Substitutions in an antibody Fv against a glutaredoxin domain-containing protein

The target was a glutaredoxin domain-containing protein from Nonlabens: MKSLFVLLFLFTRALAFSQTETSTQQETQLIVYGIDDCHYCHDSRALLDKNKVEYTFYDVDTNVAKRKEMIEGLKAASIDLKNLNMPVIKKSGRYLINDGDFDQFLEKLIPFTKDHVSKS

The starting antibody Fv was: VH: QVQLQESGPGLVKPSETLSLTCTVSGYSLKKISLLGWIRQPPGKGLEWIGSIFDGVVPDYNPSLKTRVTISVDTSKNQFSLKLSSVTAADTAVYYCARERVIFGGSQLRFLNVFDIWGQGTMVTVSS VL: QSALTQPPSASGSPGQSVTISCTGTSSDVGLLEDVSWYQQHPGKAPKLMIYEVSKRPSGVPDRFSGSKSGNTASLTVSGLQAEDEADYYCSSSASSTMTVFGGGTKLTVL

Backbone model:
């Protein structure tokens, strides 16, 4: 009887996982961190629009909270912040970074938005 | 035009916490910033203590990391240093400084250079 | 402790040129791609003289110049003047997360 009580306690903890489903839904959102006056950001958004990909854009020069969110997230993902190029693309806790070759970045952009198993 | 000014006690007892504040004028700390603390023992060279990026990402000298906290108060336009468990070896002039970060065009660049320094404040650790 | 080595002293007469070296002594400082130089007069805060190896901030005279070859960076002060008598520190990043200062060079104007 005491073991059944412990299992029921674990089941009540499992019901709290409904909050986890909300977090998972947020992880599927495509986020574009950029700057309104950045031509790379304009070109990236144009490509996303052409491919009918939904995304949320944040201007990290004017939006202090989203700039700090981006920086904290990149640090937590062990991404080097030196010479960081805009835009920064986030999906499912993963990032696509422009490492200085913007043509290669654009080639990777649409595959990145579609790859739910890009564990790499 | 941008100016930094250190303030805090000049005398700290061993085992206590050294606490310093740097007041920034001519630049808002709500904007992107990289702010650091450097110290210099009497007659010796410069030692980087740590820096804080945009008020949210600190980075500390590994030799001091367990004793150091750097934080930013954007409402007061100040940033601070706390160094715990001090000894005589922590006696030094303490400088606050701005480390140069440029957000130009599409790129965020760290120049790894302290371009603006405070005047420095002497802290003596003595019984 | 310091991964950057400087000579402890250097000297020259007014009007001459003096070069101060800064040598990386560990793999942590690598190729010295971001070396900066600071001038410090007694009782004063350091002042930035050179950044990114060879660039001068606004207000620094062009008689101050920087260069590198291999893992050694150099600060050259030409047209030496009495006010150039000071301590000079090089600095570089180490392991992408740490700033390192050289031990300093006392420049004497004879």
């Amino acid at each position: 009887m005491k073991s059944l009580f412990v299992l029921l306690f674990l089941f009540t903890r499992a019901l709290a996982f409904s909050q986890t489903e909300t977090s998972t839904q947020q992880e599927t959102q495509l986020i574009v961190y950029g700057i309104d006056d950045c031509h790379y950001c304009h070109d990236s958004r144009a490509l996303l629009d052409k491919n009918k990909v939904e995304y949320t854009f944040y201007d990290v020069d004017t939006n202090v909270a989203k700039r700090k969110e981006m920086i904290e997230g990149l640090k937590a993902a062990s991404i080097d912040l030196k010479n960081l190029n805009m835009p920064v693309i986030k999906k499912s806790g993963r990032y696509l970074i422009n490492d200085g070759d913007f043509d290669q970045f654009l080639e990777k952009l649409i595959p990145f938005t579609k790859d739910h198993v890009s564990k790499s | 035009q941008v100016q930094l000014q250190e303030s805090g006690p000049g005398l700290v007892k061993p085992s206590e916490t050294l606490s310093l504040t740097c007041t920034v004028s001519g630049y808002s700390l709500k904007k992107i910033s990289l702010l650091g603390w450097i110290r210099q023992p009497p007659g010796k060279g410069l030692e980087w203590i740590g820096s804080i990026f945009d008020g949210v990402v600190p980075d500390y000298n590994p030799s001091l990391k367990t004793r150091v906290t750097i934080s930013v108060d954007t409402s007061k336009n100040q940033f601070s240093l706390k160094l715990s468990s001090v000894t005589a070896a922590d006696t030094a002039v303490y400088y606050c400084a701005r480390e140069r970060v440029i957000f130009g065009g599409s790129q965020l660049r760290f120049l790894n250079v302290f371009d603006i320094w405070g005047q420095g404040t002497m802290v003596t650790v003595s019984s | 402790q310091s991964a950057l080595t400087q000579p402890p002293s250097a000297s020259g007469s007014p009007g001459q040129s003096v070069t101060i070296s800064c040598t990386g002594t560990s793999s942590d400082v690598g190729l010295l791609e971001d070396v900066s130089w600071y001038q410090q007069h007694p009782g004063k805060a350091p002042k930035l003289m050179i950044y990114e190896v060879s660039k001068r901030p606004s207000g620094v005279p062009d008689r101050f110049s920087g260069s590198k070859s291999g893992n050694t960076a150099s600060l050259t002060v030409s047209g030496l003047q009495a006010e150039d008598e000071a301590d000079y520190y090089c600095s570089s990043s180490a392991s992408s997360t740490m700033t390192v200062f050289g031990g300093g060079t006392k420049l004497t104007v004879l």

Every structure and outcome here reflects a computer model's view of the interface, and none was measured in a laboratory.

1. The first substitution, L:threonine 97 to aspartate, was a predicted gain. (H: and L: mark the antibody's heavy and light chains, each numbered sequentially; residues without a prefix are the target's.) L:Thr97, in CDR-L3, had made no lasting contact with the target. The aspartate lay near Asp80, a like charge that would ordinarily repel it, so the contacts did not explain the gain. This design became the current lead.

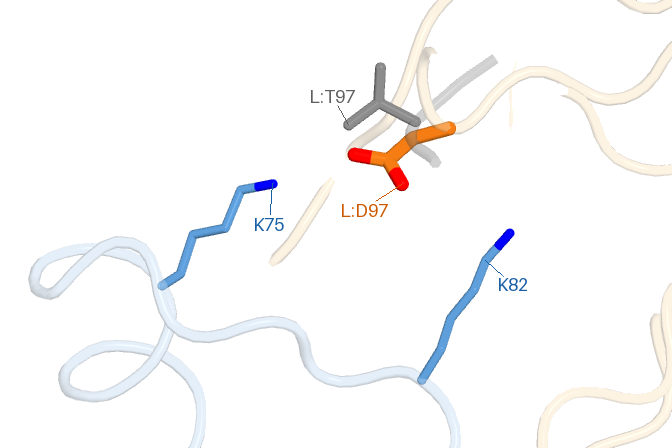
L:threonine 97 to aspartate near Lys75 and Lys82, with the old side chain gray, the new one orange and target residues blue. Each close-up shows one of several predicted models, with close polar atoms joined by dashes; only those that persist from model to model count as bonds in the text.

2. Changing H:aspartate 54 to valine was predicted to be very harmful. From CDR-H2, the aspartate had formed salt bridges with Arg67 and Lys68, packed against Arg67 and Ile71, and hydrogen-bonded to Lys68 through its backbone. With valine, the model could not place the antibody reliably. Removing the acid that paired with this positively charged helix was the likely cause.

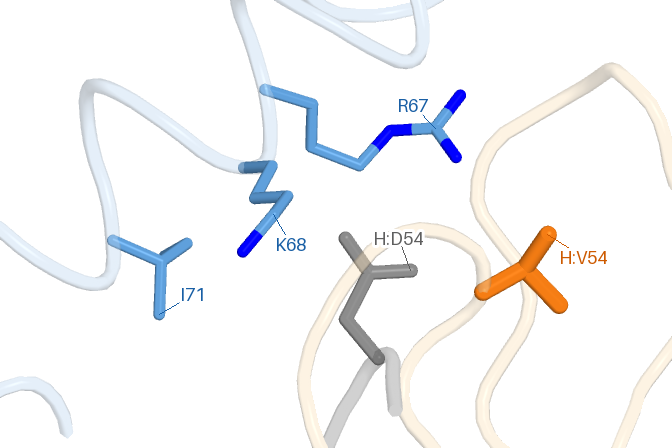
H:aspartate 54 to valine, with Arg67, Lys68 and Ile71.

3. H:isoleucine 32 to tryptophan was predicted to be harmless, though no improvement. This CDR-H1 isoleucine had rested against Arg67. Tryptophan kept that contact, reached Val60 and Asp61, and hydrogen-bonded to Asp61, while H:Lys31 gained a salt bridge there. However, H:Lys30 and H:Asp54 lost their backbone hydrogen bonds, and H:Phe53 left Leu81. The gains and losses may have cancelled, and the current lead kept isoleucine.

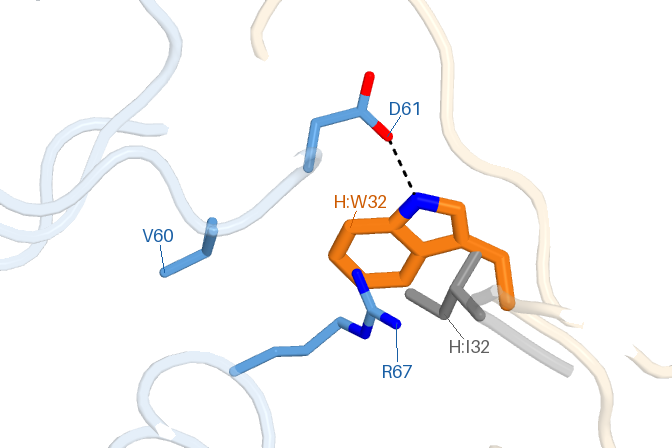
H:isoleucine 32 to tryptophan, with Val60, Asp61 and Arg67.

4. At the same position, H:isoleucine 32 to serine brought a large predicted loss. The packing against Arg67 gave way to a complex with no dependable arrangement. Since tryptophan had been tolerated, the position probably needed enough nonpolar bulk to lie along the arginine or support its own loop, which a small, polar serine could not supply.

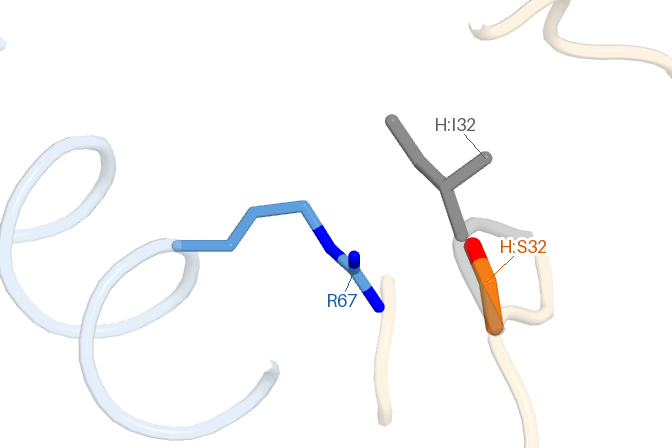
H:isoleucine 32 to serine, with Arg67.

5. With L:serine 93 to alanine, predicted binding was essentially unchanged. In the current lead, this CDR-L3 serine only grazed Lys82, and alanine did the same. The hydroxyl apparently contributed little, but removing it offered no advantage, so serine stayed.

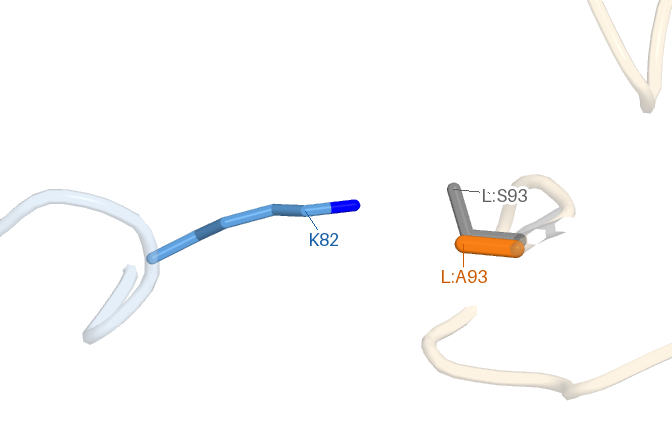
L:serine 93 to alanine, with Lys82.

6. L:aspartate 97 to tyrosine came out neutral in the prediction. Tyrosine removed the like charge beside Asp80, hydrogen-bonded to that residue and to the backbone of Leu81, and packed against Leu81. These contacts looked more favorable, yet the design did no better. Two very different side chains therefore served about equally here, and the current lead retained aspartate.

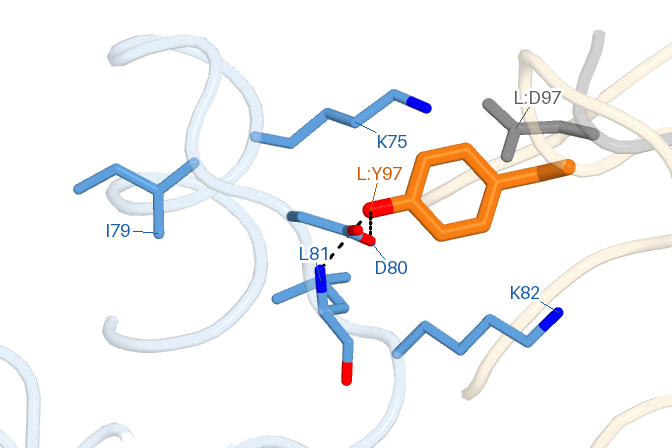
L:aspartate 97 to tyrosine, with Lys75, Asp80, Leu81 and Lys82.

7. After H:glycine 55 to asparagine, the antibody was predicted to bind worse. Both residues merely brushed Lys68, so the contacts offered no explanation. Glycine allows backbone shapes that are harder for other residues to adopt, and CDR-H2 may have relied on that freedom to position the neighboring H:Asp54. Glycine was kept.

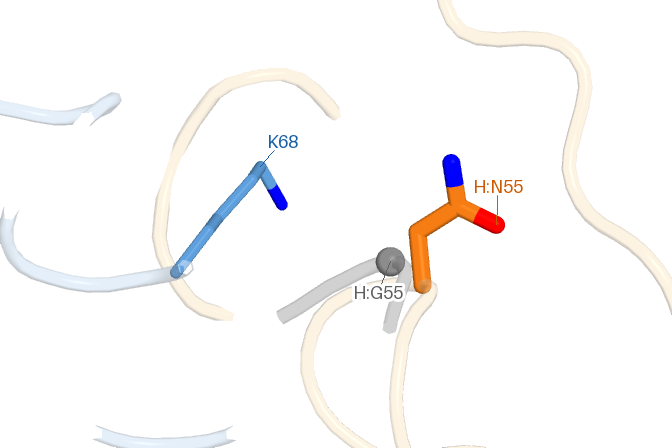
H:glycine 55 to asparagine, with Lys68.

8. H:phenylalanine 103 to leucine was predicted to be helpful. The CDR-H3 phenylalanine had packed against Ile35, Val60, Asp61 and Met86, a mostly hydrophobic patch formed by target loops. Leucine held the first three contacts and gave up Met86. A smaller, more flexible hydrophobic side chain may have fitted the patch more comfortably than a rigid ring, despite touching less of it. This design became the current lead.

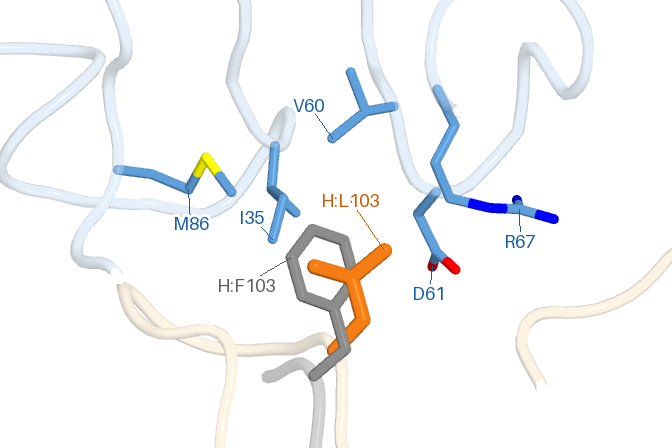
H:phenylalanine 103 to leucine, with Ile35, Val60, Asp61 and Met86.

9. A large predicted loss followed H:aspartate 54 to serine. In the current lead, the aspartate had a salt bridge with Arg67, packing against Arg67 and Ile71, and a backbone hydrogen bond to Lys68. Serine, like valine, left the antibody's placement uncertain. A small polar group was apparently no replacement for the negative charge.

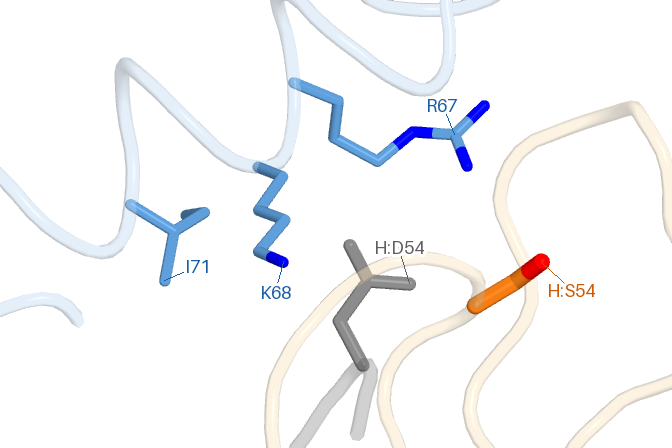
H:aspartate 54 to serine, with Arg67, Lys68 and Ile71.

10. H:aspartate 54 to tyrosine was predicted to bind far worse. Tyrosine still packed against Arg67 and Ile71, and it made hydrogen bonds to Arg67 and the backbone of Leu81. But the salt bridge was gone, H:Phe53 lost Ile71 and Leu81, and H:Val56 lost Ile71. New contacts from CDR-H1 to Asp61 did not compensate. The ring seemed to displace its neighbors while leaving Arg67 without its acidic partner.

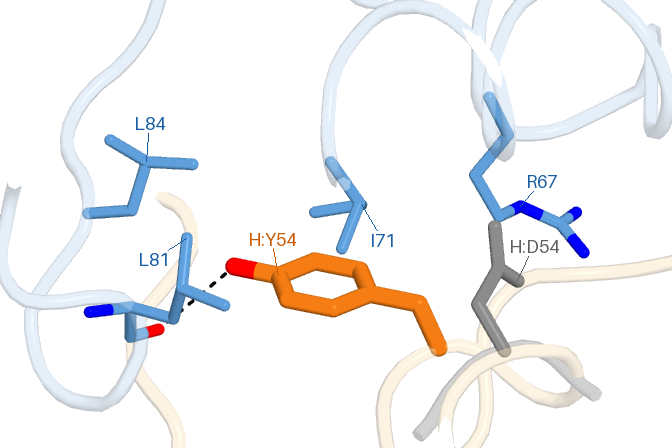
H:aspartate 54 to tyrosine, with Arg67, Ile71, Leu81 and Leu84, and the old binder laid onto the new pose.

11. The substitution H:aspartate 54 to tryptophan was predicted to be severely harmful. The large ring packed against Arg67, Met70, Ile71, Leu84 and Met86, and CDR-H1 again engaged Asp61. Yet the salt bridge disappeared, H:Phe53 came off Ile71, and H:Val56 came off Ile71 and Glu72. Four replacements of differing size and polarity had all removed the charge, which suggested that extra packing could not stand in for it. The current lead kept H:Asp54.

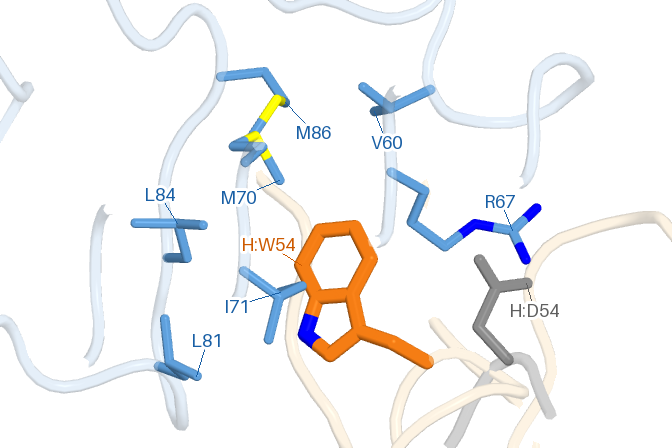
H:aspartate 54 to tryptophan, with Arg67, Met70, Ile71, Leu84 and Met86, and the old binder laid onto the new pose.

12. With H:phenylalanine 110 to isoleucine, the design was predicted to bind better. Both CDR-H3 side chains packed against Leu81 and Lys82, but isoleucine added a hydrogen bond between its backbone and that of Lys82. L:Asp34 also gained a salt bridge with Lys82, while H:Gln107 and H:Leu108 lost contacts with Asn83. Removing the ring may have let Lys82 settle closer to both antibody chains. This design took over as the current lead.

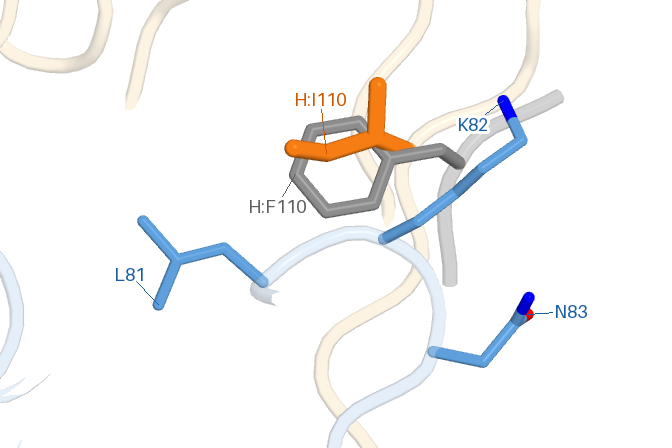
H:phenylalanine 110 to isoleucine, with Leu81, Lys82 and Asn83.

13. L:serine 95 to asparagine made no real difference to predicted binding. Neither residue held a consistent contact with the target from this spot in CDR-L3. Exchanging one small polar side chain for another probably left the interface undisturbed, and serine remained.

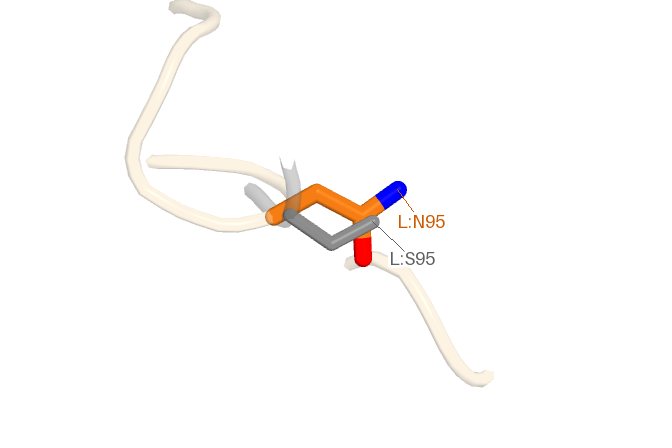
L:serine 95 to asparagine, with no target residue close enough to be drawn.

14. The prediction for H:valine 56 to isoleucine was neither a gain nor a loss. This CDR-H2 valine had packed against Lys68 and Glu72, and the longer isoleucine also reached Ile71. At the same time, H:Val57 lost Ile71, so the contact seemed simply to pass between neighbors. The current lead kept valine.

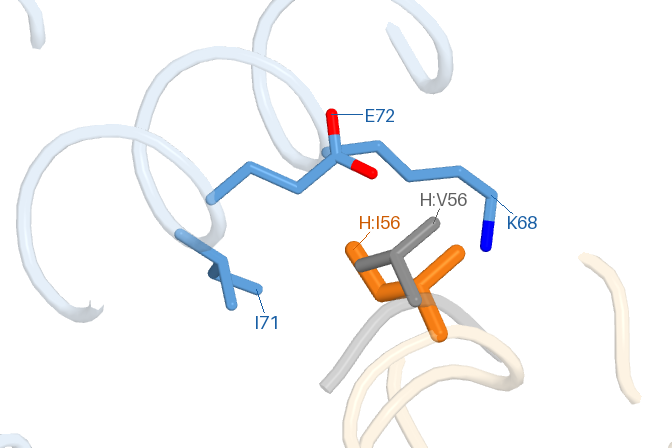
H:valine 56 to isoleucine, with Lys68, Ile71 and Glu72.

15. H:asparagine 112 to glycine was predicted to be harmless. The CDR-H3 asparagine had no stable target contact, and glycine made only a glancing one with Lys82. Nearby, L:Ser93 gained a backbone hydrogen bond to Lys82, and L:Ser96 hydrogen-bonded to Asp80 and packed against Leu81. As in round 6, extra light-chain contacts along this loop brought no predicted benefit, so the substitution was not carried forward.

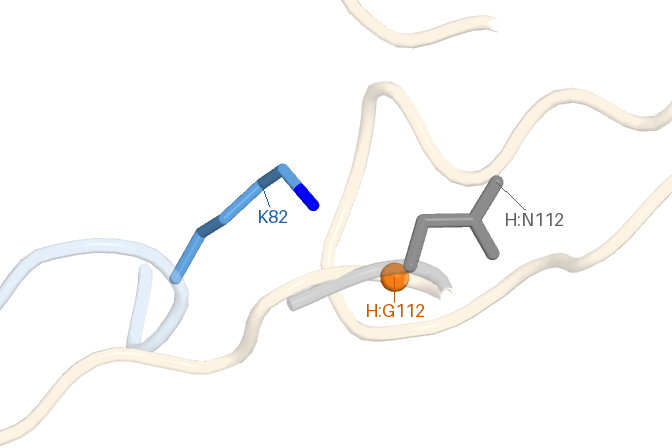
H:asparagine 112 to glycine, with Lys82.

The best design overall was the one from round 12, which combined L:Asp97, H:Leu103 and H:Ile110. It was predicted to bind far better than the starting antibody, and its interface was modelled with confidence. In that model, L:Asp97 formed a salt bridge with Lys75, a possible clue to its earlier benefit, although tyrosine had done about as well.

The final sequence was: VH: QVQLQESGPGLVKPSETLSLTCTVSGYSLKKISLLGWIRQPPGKGLEWIGSIFDGVVPDYNPSLKTRVTISVDTSKNQFSLKLSSVTAADTAVYYCARERVILGGSQLRILNVFDIWGQGTMVTVSS VL: QSALTQPPSASGSPGQSVTISCTGTSSDVGLLEDVSWYQQHPGKAPKLMIYEVSKRPSGVPDRFSGSKSGNTASLTVSGLQAEDEADYYCSSSASSDMTVFGGGTKLTVL

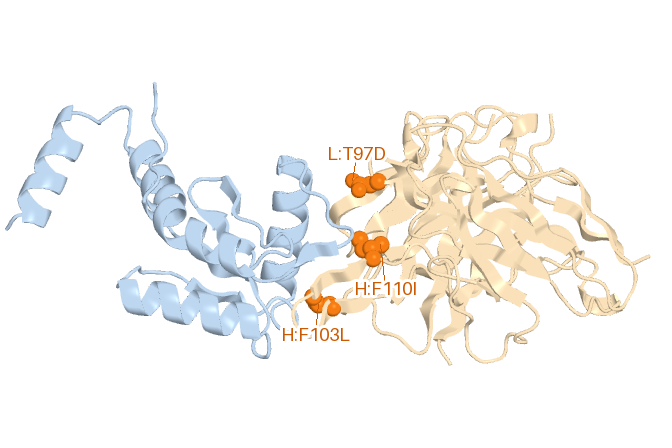
The whole final complex, with the target pale blue, the binder pale orange and the side chains that differ from the start as orange spheres.

So what did this target want from a binder? Above all, the predictions favored an acid at H:54, facing Arg67 and Lys68 on the helix. Around it, they favored a bulky nonpolar side chain at H:32 and glycine at H:55. H:Phe53, H:Val56 and H:Val57 supplied hydrophobic packing along the same helix, and H:Asp59 paired with Lys75, though of these only H:56 was varied.

In CDR-H3, the predictions favored medium-sized aliphatic side chains over phenylalanine: leucine at H:103 against Ile35 and Val60, and isoleucine at H:110 against Leu81 and Lys82. Backbone hydrogen bonds from H:Ser106, H:Leu108 and H:Ile110 ran along Met86, Leu84 and Lys82, with L:Asp34 meeting the charge of Lys82. At L:97, aspartate was preferred to threonine and matched by tyrosine, while L:93, L:95 and H:112 tolerated the substitutions tried.

The predictions argued against neutralizing H:54, shrinking H:32 to serine, or replacing the glycine at H:55 with asparagine. They also cautioned against choosing a larger side chain just because it touched more of the target, since such contacts often came at a neighbor's expense.